User: The target is a lysozyme inhibitor LprI-like N-terminal domain-containing protein from Verrucomicrobiota, possibly a single domain of it: MRISILSLLAGSLFLVSHSLHGQSQQEMNARSRQDLQKADMQLNAIYKRVVNRLPDEKAVELLRNAQRAWIQFRDAEAALYADAMRDGSAAPLLLYGRKTQLTRERIKHLQLHLEQYGGR

The starting design is a 79-residue minibinder: SEEEEEELEELLAEIKELFAKLQEMKEEGKPKEEIKAQAFQVLATQEKYQQVALSEGGLSDEVRALFAKIMKVARKVLR

This is the structural model for those sequences.
């Protein structure tokens, strides 16, 4: 029997077939990881747009440095947040969720940078 | 936005309902694995709420207090 990615997404957070505990948690963790993957793709897209709009290499280097520092902060903060569930099955849920939240906030900040240089 | 405000209201109502059910299950002495599954679902819904709410300017004092209660219970149940 095959379970498609789409079928896991469509029903996974609410109901699972035979093993209530293990499959439901695995499905919720997988969904949270997929949410992060989507947010990362959006982040990369807006980052490229800002790079293309910046006026010179000095500005681009400032953005690179800011992004590098932000990635380190995001990963560390998410790990601290998830540590509330250390050794528990929910730690991945908290980790992916906090990373996604921080990534969405960063996307908004990068959108403001884009607007500063005449973008939308 | 108005759409995000509606989503937050729905998620908060769902969180309260799921958490009340979790507490009921504990009082009734339901199997440990069922209680863990319910707690996991409360946390997953709470995470969705936070992802939307923090893009809209954060959590109210009331919501923060609720989430602190949820985290305290969930840590005990899921460890």
């Amino acid at each position: 029997m095959r379970i498609s990615i789409l079928s896991l997404l469509a029903g996974s957070l609410f109901l699972v077939s035979h093993s209530l505990h293990g499959q439901s948690q695995q499905e919720m963790n997988a969904r949270s990881r997929q949410d992060l993957q989507k947010a990362d793709m959006q982040l990369n897209a807006i980052y490229k747009r800002v790079v293309n709009r910046l006026p010179d290499e000095k500005a681009v280097e400032l953005l690179r440095n800011a992004q590098r520092a932000w990635i380190q902060f995001r990963d560390a903060e998410a790990a601290l947040y998830a540590d509330a569930m250390r050794d528990g099955s929910a730690a991945p849920l908290l980790l992916y969720g906090r990373k996604t939240q921080l990534t969405r906030e960063r996307i908004k900040h990068l959108q403001l940078h884009l607007e500063q240089y005449g973008g939308r | 936005s108005e759409e995000e405000e509606e989503e937050l209201e729905e998620l908060l109502a769902e969180i309260k309902e799921l958490f009340a059910k979790l507490q009921e299950m504990k009082e009734e002495g339901k199997p440990k694995e069922e209680i863990k599954a319910q707690a996991f679902q409360v946390l997953a819904t709470q995470e969705k709420y936070q992802q939307v709410a923090l893009s809209e300017g954060g959590l109210s004092d009331e919501v923060r207090a609720l989430f602190a209660k949820i985290m305290k219970v969930a840590r005990k149940v899921l460890r």

Where do they meet?

Advisor: Binder helices 2 and 3 lie against a mostly helical site, where the target's hydrophobic Met28, Tyr81, Met85 and Leu93 sit alongside its polar Gln101, Arg104 and Lys108. All structures and changes in binding here are computed predictions, not measurements.

User: With that design as the baseline, what does F40V/A44I do?

Advisor: It scores below the baseline, with no reliable placement on the target. Binder Phe40 originally nestles among target Gln25, Met28, Asn29, Ser89, Ala90 and Leu93, while binder Ala44 also meets that leucine. Valine may underfill the pocket, or isoleucine may crowd it.

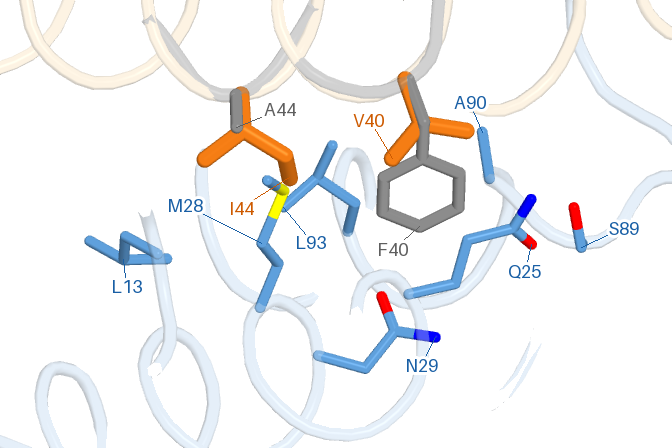
F40V/A44I overlaid on the baseline pose, with old side chains gray, new ones orange, and target residues including Met28 and Leu93 blue. Dashes in these pictures mark polar contacts in a single prediction; the text follows the consensus of the predictions, so the two can differ.

User: What about L54A?

Advisor: It comes out ahead in the prediction and becomes the baseline. On helix 2, leucine rests against target Gln101, whereas alanine meets target Glu105. Binder Met71 shifts from target Met85 to Tyr81 and Leu94, and binder Gln51 loses its hydrogen bond to target Arg104. Less bulk may let the helices settle differently.

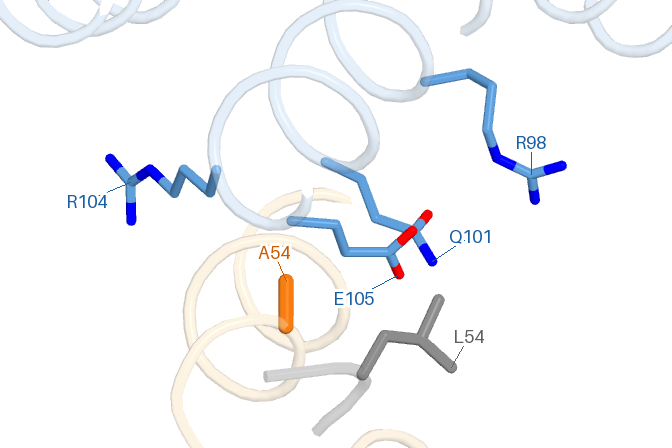
L54A beside target Gln101 and Glu105.

User: And Q51I/R79L?

Advisor: Predicted affinity is higher, so both mutations carry forward. Binder Ile51 touches target Thr100 and Gln101, where glutamine reaches only the threonine. At the binder's tail, Arg79 sits near target Arg86, while Leu79 joins its neighbor Leu78 against target Met85. Better packing or relief of charge repulsion could each contribute.

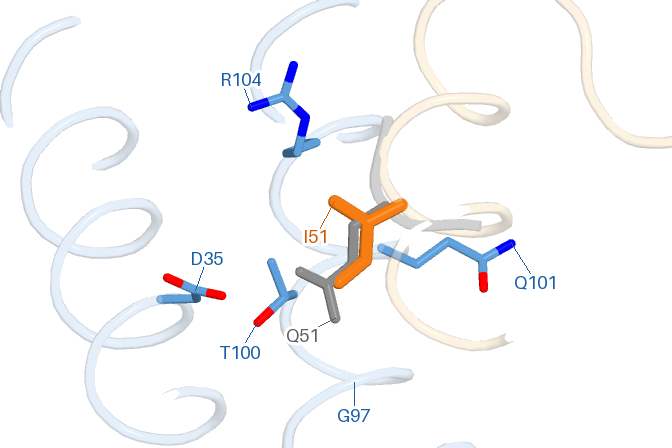
Q51I beside target Thr100, Gln101 and Arg104.

User: How does F40I/A44D/E47D/M71L fare?

Advisor: It scores far below the baseline, and no dependable complex emerges. The binder loses the Phe40 ring, gains a charge facing target Leu93, and shortens its Glu47, which hydrogen-bonds to target Tyr81. Binder Met71 has only marginal contacts to lose, but no single cause is isolated.

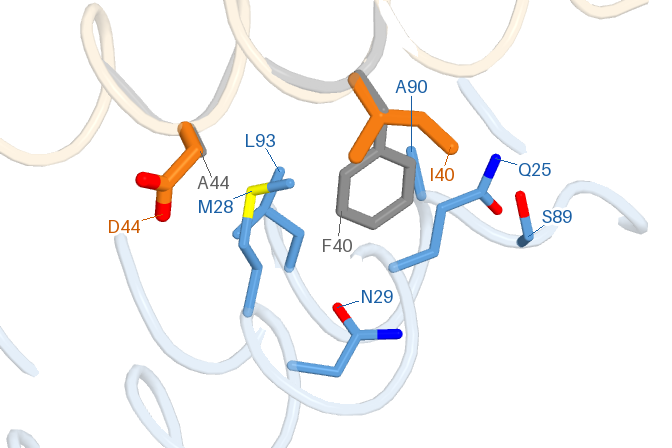
F40I/A44D overlaid on the baseline pose near target Met28 and Leu93.

User: What happens with E34D/Q46F/Q50L/I51Q?

Advisor: This candidate underperforms badly in silico, and its position is uncertain. It gives up binder Gln50's hydrogen bond to target Tyr81 and the isoleucine against target Thr100 and Gln101. Those losses are plausible causes, since binder Glu34 and Gln46 make no consistent contact.

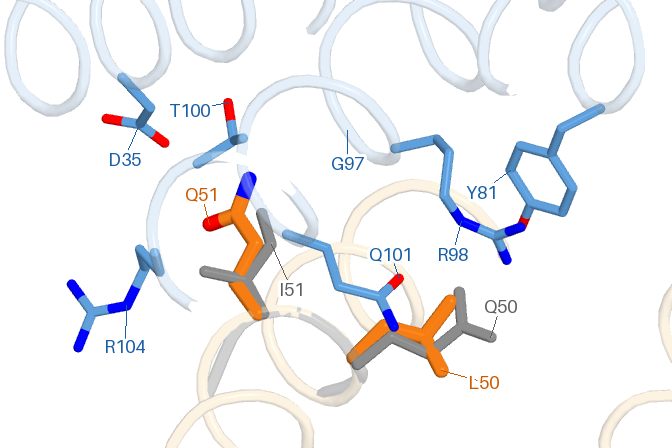
Q50L/I51Q superimposed on the baseline pose near target Tyr81, Thr100 and Gln101.

User: And R64Q?

Advisor: It scores about level and is not kept. Neither side chain at this helix 3 position steadily engages the target, though binder Arg75 picks up contact with target Ala84.

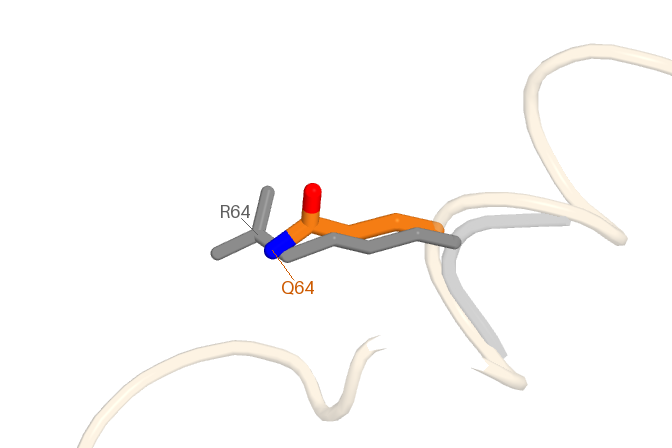
R64Q, with no target residue close enough to draw.

User: What about E34D alone?

Advisor: Predicted affinity is essentially unchanged, so the baseline stays. Aspartate on helix 2 hydrogen-bonds to target His21, where glutamate has no steady partner, but the extra bond brings no evident benefit.

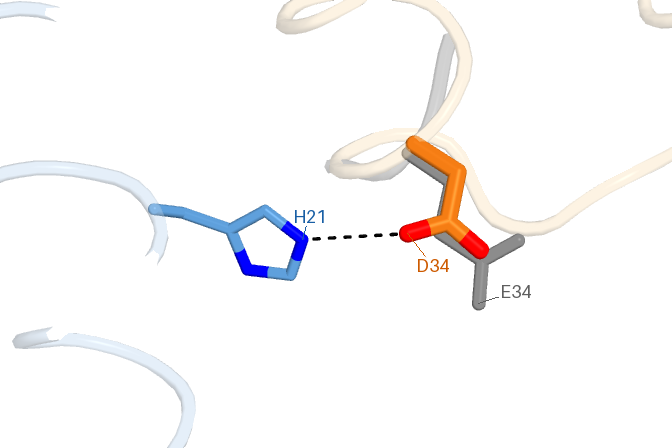
E34D beside target His21.

User: And E34D/K36E/Q50N?

Advisor: This candidate outperforms the baseline in silico and replaces it. Binder Asp34 again bonds to target His21, and binder residue 36 grazes target Gln25 with either charge. Binder Asn50 only brushes target Tyr81 and Gln101, losing glutamine's hydrogen bond, while binder Gln41 gains contact with target Met28. These contacts do not clearly explain the gain.

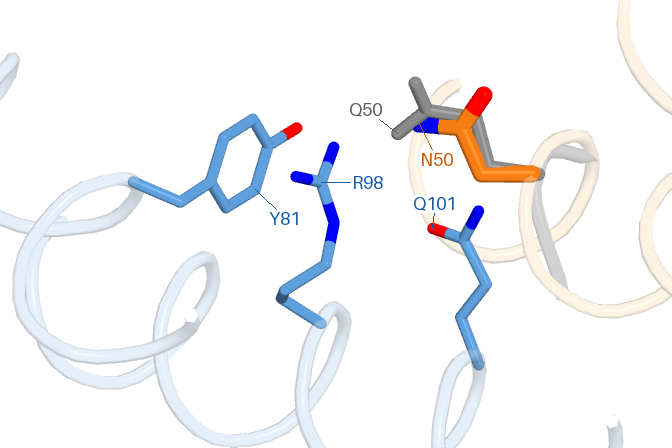
Q50N beside target Tyr81, Arg98 and Gln101.

User: What does the reversal D34E do?

Advisor: It ties, roughly, in the prediction, and the binder keeps Asp34. The bond to target His21 disappears at no apparent cost, suggesting that the previous gain comes from K36E, Q50N or both.

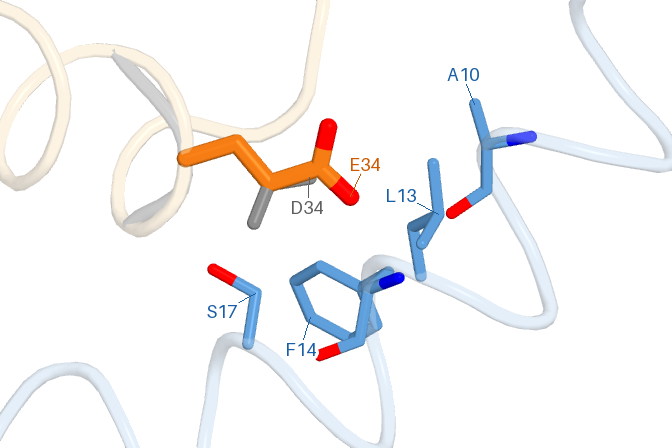
D34E near target Leu13, Phe14 and Ser17, with the old binder overlaid on the new pose.

User: How about E33H/F40Q/S55D/R75I?

Advisor: It comes out far behind in the prediction, without a trustworthy pose. Besides removing the Phe40 ring, it alters three hydrogen-bonding binder residues: Glu33 and Ser55, whose backbones bond to target His21 and Lys108 respectively, and Arg75, which bonds to the backbone of target Ala84. Their effects cannot be separated.

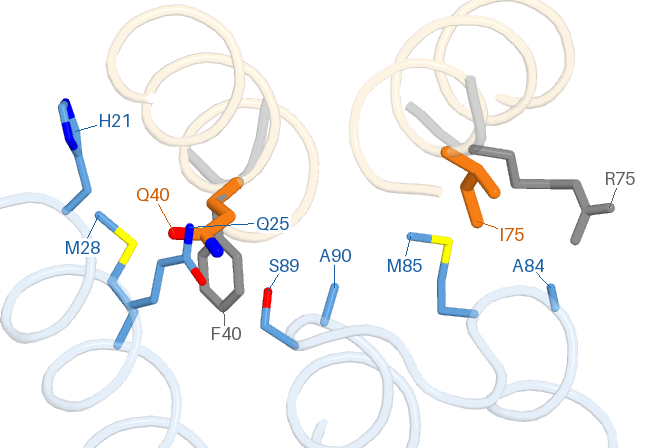
F40Q/R75I overlaid on the baseline pose near target Met28, Ala84 and Met85.

User: And F40R/A44R/I51R?

Advisor: Predicted affinity is far lower, with no convincing arrangement of the pair. Long, charged side chains replace three nonpolar contacts on helix 2. They probably suit target Met28 and Leu93 poorly, and binder Arg51 may repel target Arg104.

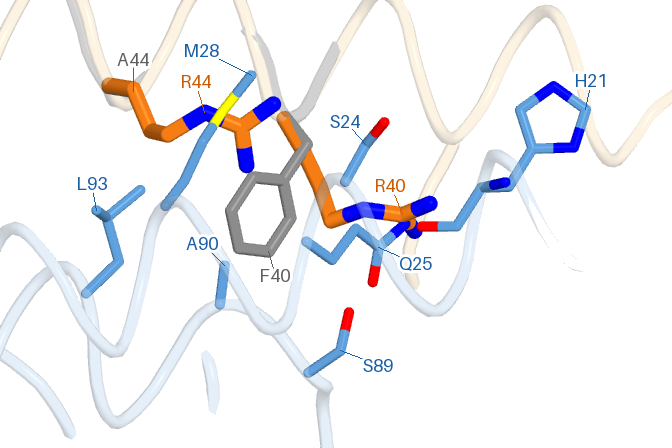
F40R/A44R superimposed on the baseline pose near target Met28 and Leu93.

User: What about Q41S/L43E?

Advisor: It scores far below the baseline and cannot be placed reliably. On helix 2, Gln41 leans on target Met28, and binder Leu43 skims target Met85, Ala90 and Leu93. Burying a carboxylate there is probably costly, though serine may also sacrifice packing.

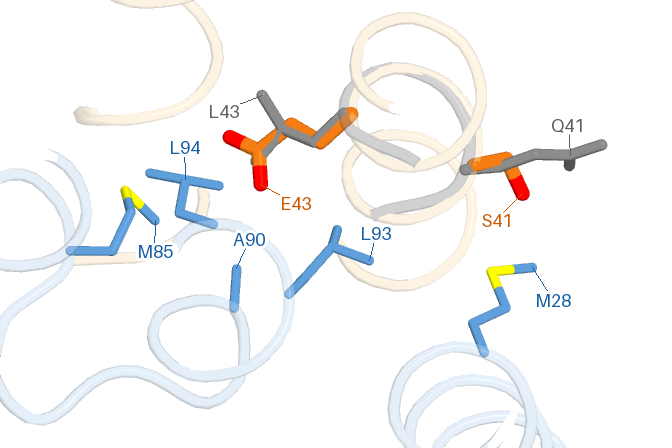
Q41S/L43E overlaid on the baseline pose near target Met28, Met85 and Leu93.

User: How does E33H/F40Y/R75V do?

Advisor: It underperforms in silico. Binder Tyr40 keeps phenylalanine's contacts and adds hydrogen bonds to target Asn29 and the Ser89 backbone. However, binder His33 loses hold of target His21, and binder Val75 trades the bond to target Ala84 for contact with Met85, so tyrosine alone cannot be blamed.

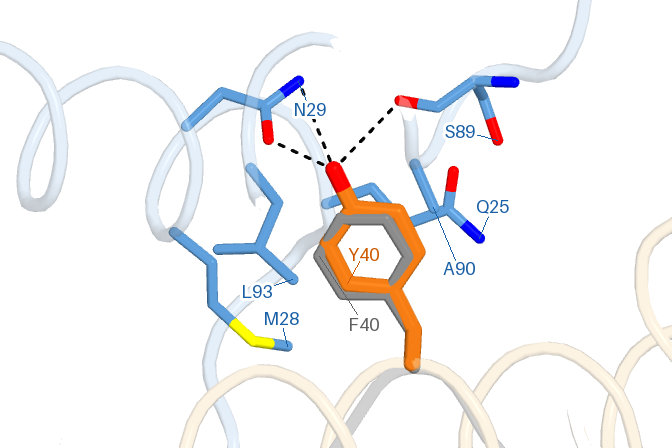
F40Y among target Met28, Asn29, Ser89 and Leu93.

User: And A44V/E47S/I51T?

Advisor: This candidate falls far behind in the prediction. Binder Val44 reaches target Met28 as well as Leu93, but binder Ser47 loses target Tyr81 and scarcely reaches Gly97. Binder Thr51 keeps target Arg104 while losing Thr100 and Gln101. Thinner packing along helix 2 may be responsible.

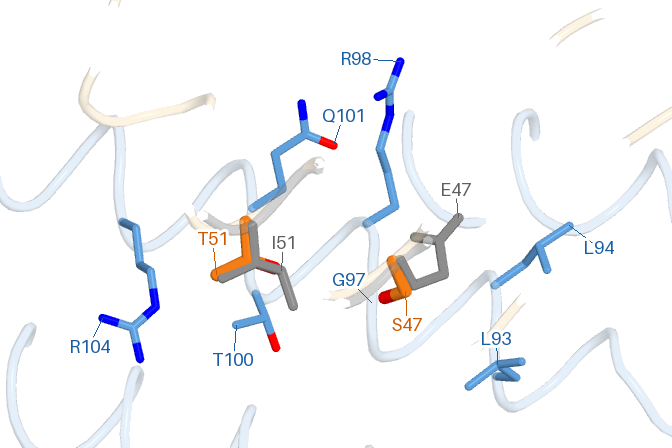
E47S/I51T beside target Gly97, Thr100, Gln101 and Arg104.

User: What does F40H do?

Advisor: Predicted affinity is much lower. Histidine touches the same target residues and even adds a hydrogen bond to the target's Ser89 backbone. This single mutation suggests that the pocket prefers a larger, more hydrophobic ring, and that one bond cannot repay stripping water from a polar one.

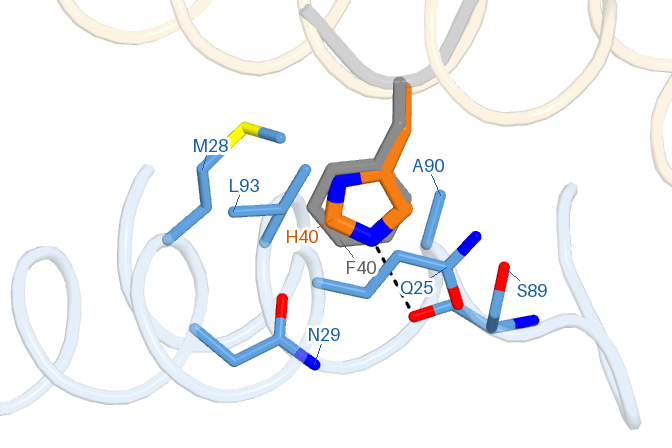
F40H among target Met28, Ser89 and Leu93.

User: And L43I?

Advisor: It scores below the baseline. Isoleucine presses on target Leu93, where leucine lightly spans target Met85, Ala90 and Leu93. The contacts give no clear reason, though branching near the backbone may suit this helical position less well.

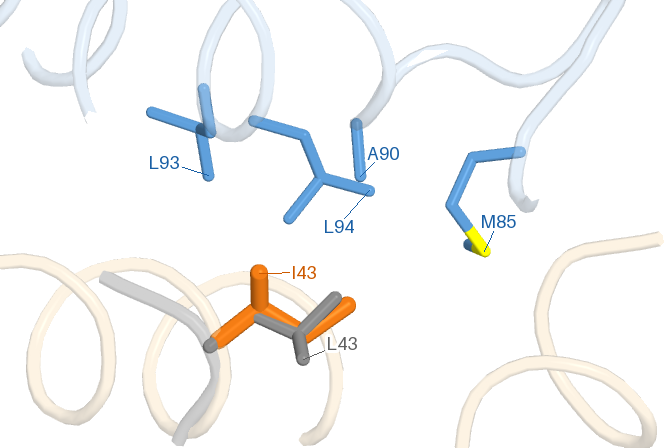
L43I beside target Met85, Ala90 and Leu93.

User: What about L43I/L79E?

Advisor: It underperforms heavily in silico. Binder Ile43 now meets target Met85 and Leu93, but binder Glu79 loses leucine's contact with that methionine. The drop exceeds that of L43I alone, suggesting that the hydrophobic tail matters.

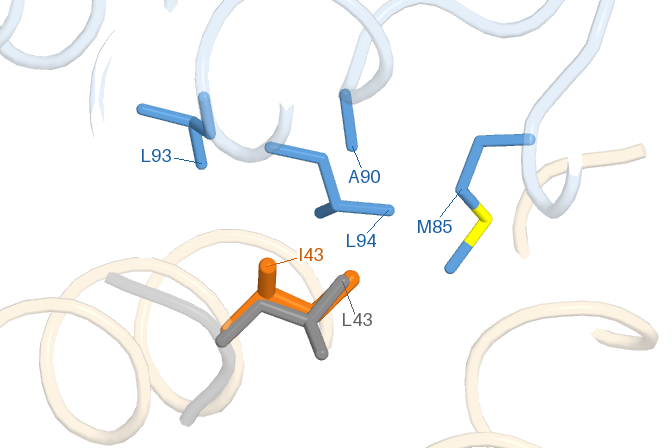
L43I near target Met85, Leu93 and Leu94.

User: And E33K/E47V/S55N/L59P?

Advisor: It scores above the baseline and takes its place. Binder Val47 gives up glutamate's bond to target Tyr81 and covers target Gly97, whose lack of a side chain may leave room for it. Binder Lys33 loses target His21, binder Asn55 rests against target Lys108 in place of a backbone bond, and binder loop residue 59 still makes no steady contact. Elsewhere, target Arg104 gains a salt bridge with binder Glu4 and a hydrogen bond with binder Ile51's backbone. No single mutation can take the credit.

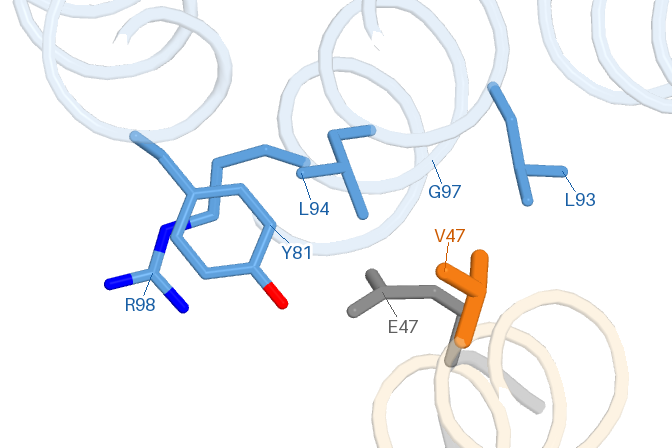
E47V beside target Tyr81, Leu94 and Gly97.

User: Which design is best overall, and what does this target want?

Advisor: The design carrying E33K/E34D/K36E/E47V/Q50N/Q51I/L54A/S55N/L59P/R79L scores far above the start, with a confidently predicted interface: SEEEEEELEELLAEIKELFAKLQEMKEEGKPKKDIEAQAFQVLATQVKYNIVAANEGGPSDEVRALFAKIMKVARKVLL

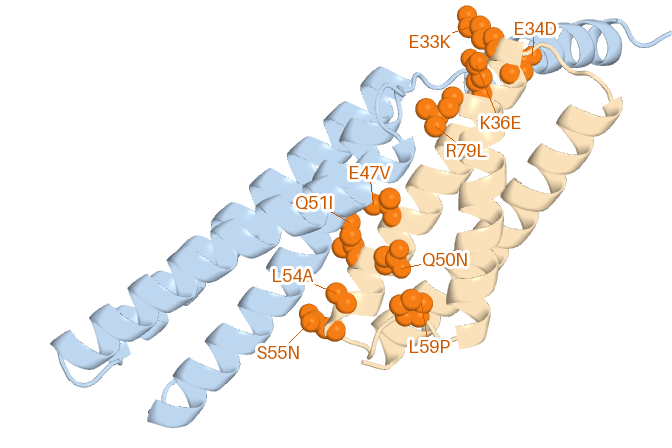
The final complex, with the target pale blue, the binder pale orange, and side chains that differ from the start as orange spheres.

The predictions favor close, largely nonpolar packing. On binder helix 2, that means phenylalanine at 40 in the pocket around target Met28 and Leu93, leucine at 43, and a small alanine at 54. Binder Ala44 against target Leu93, Val47 against target Gly97, and Ile51 against target Thr100 and Gln101 also appear suitable, though that evidence comes from combined mutations.

The binder's Met71, Arg75, Leu78 and Leu79 surround target Met85 with long or hydrophobic side chains. Polar links accompany this packing, from binder Glu4 to target Arg104 and from binder Arg75 to the backbone of target Ala84.

The predictions disfavor candidates with smaller or more polar residues at binder position 40, isoleucine at 43, or charges at 43, 44, 51 or 79. Extra hydrogen bonds alone are a poor guide to predicted affinity here, so avoid trading hydrophobic fit for them.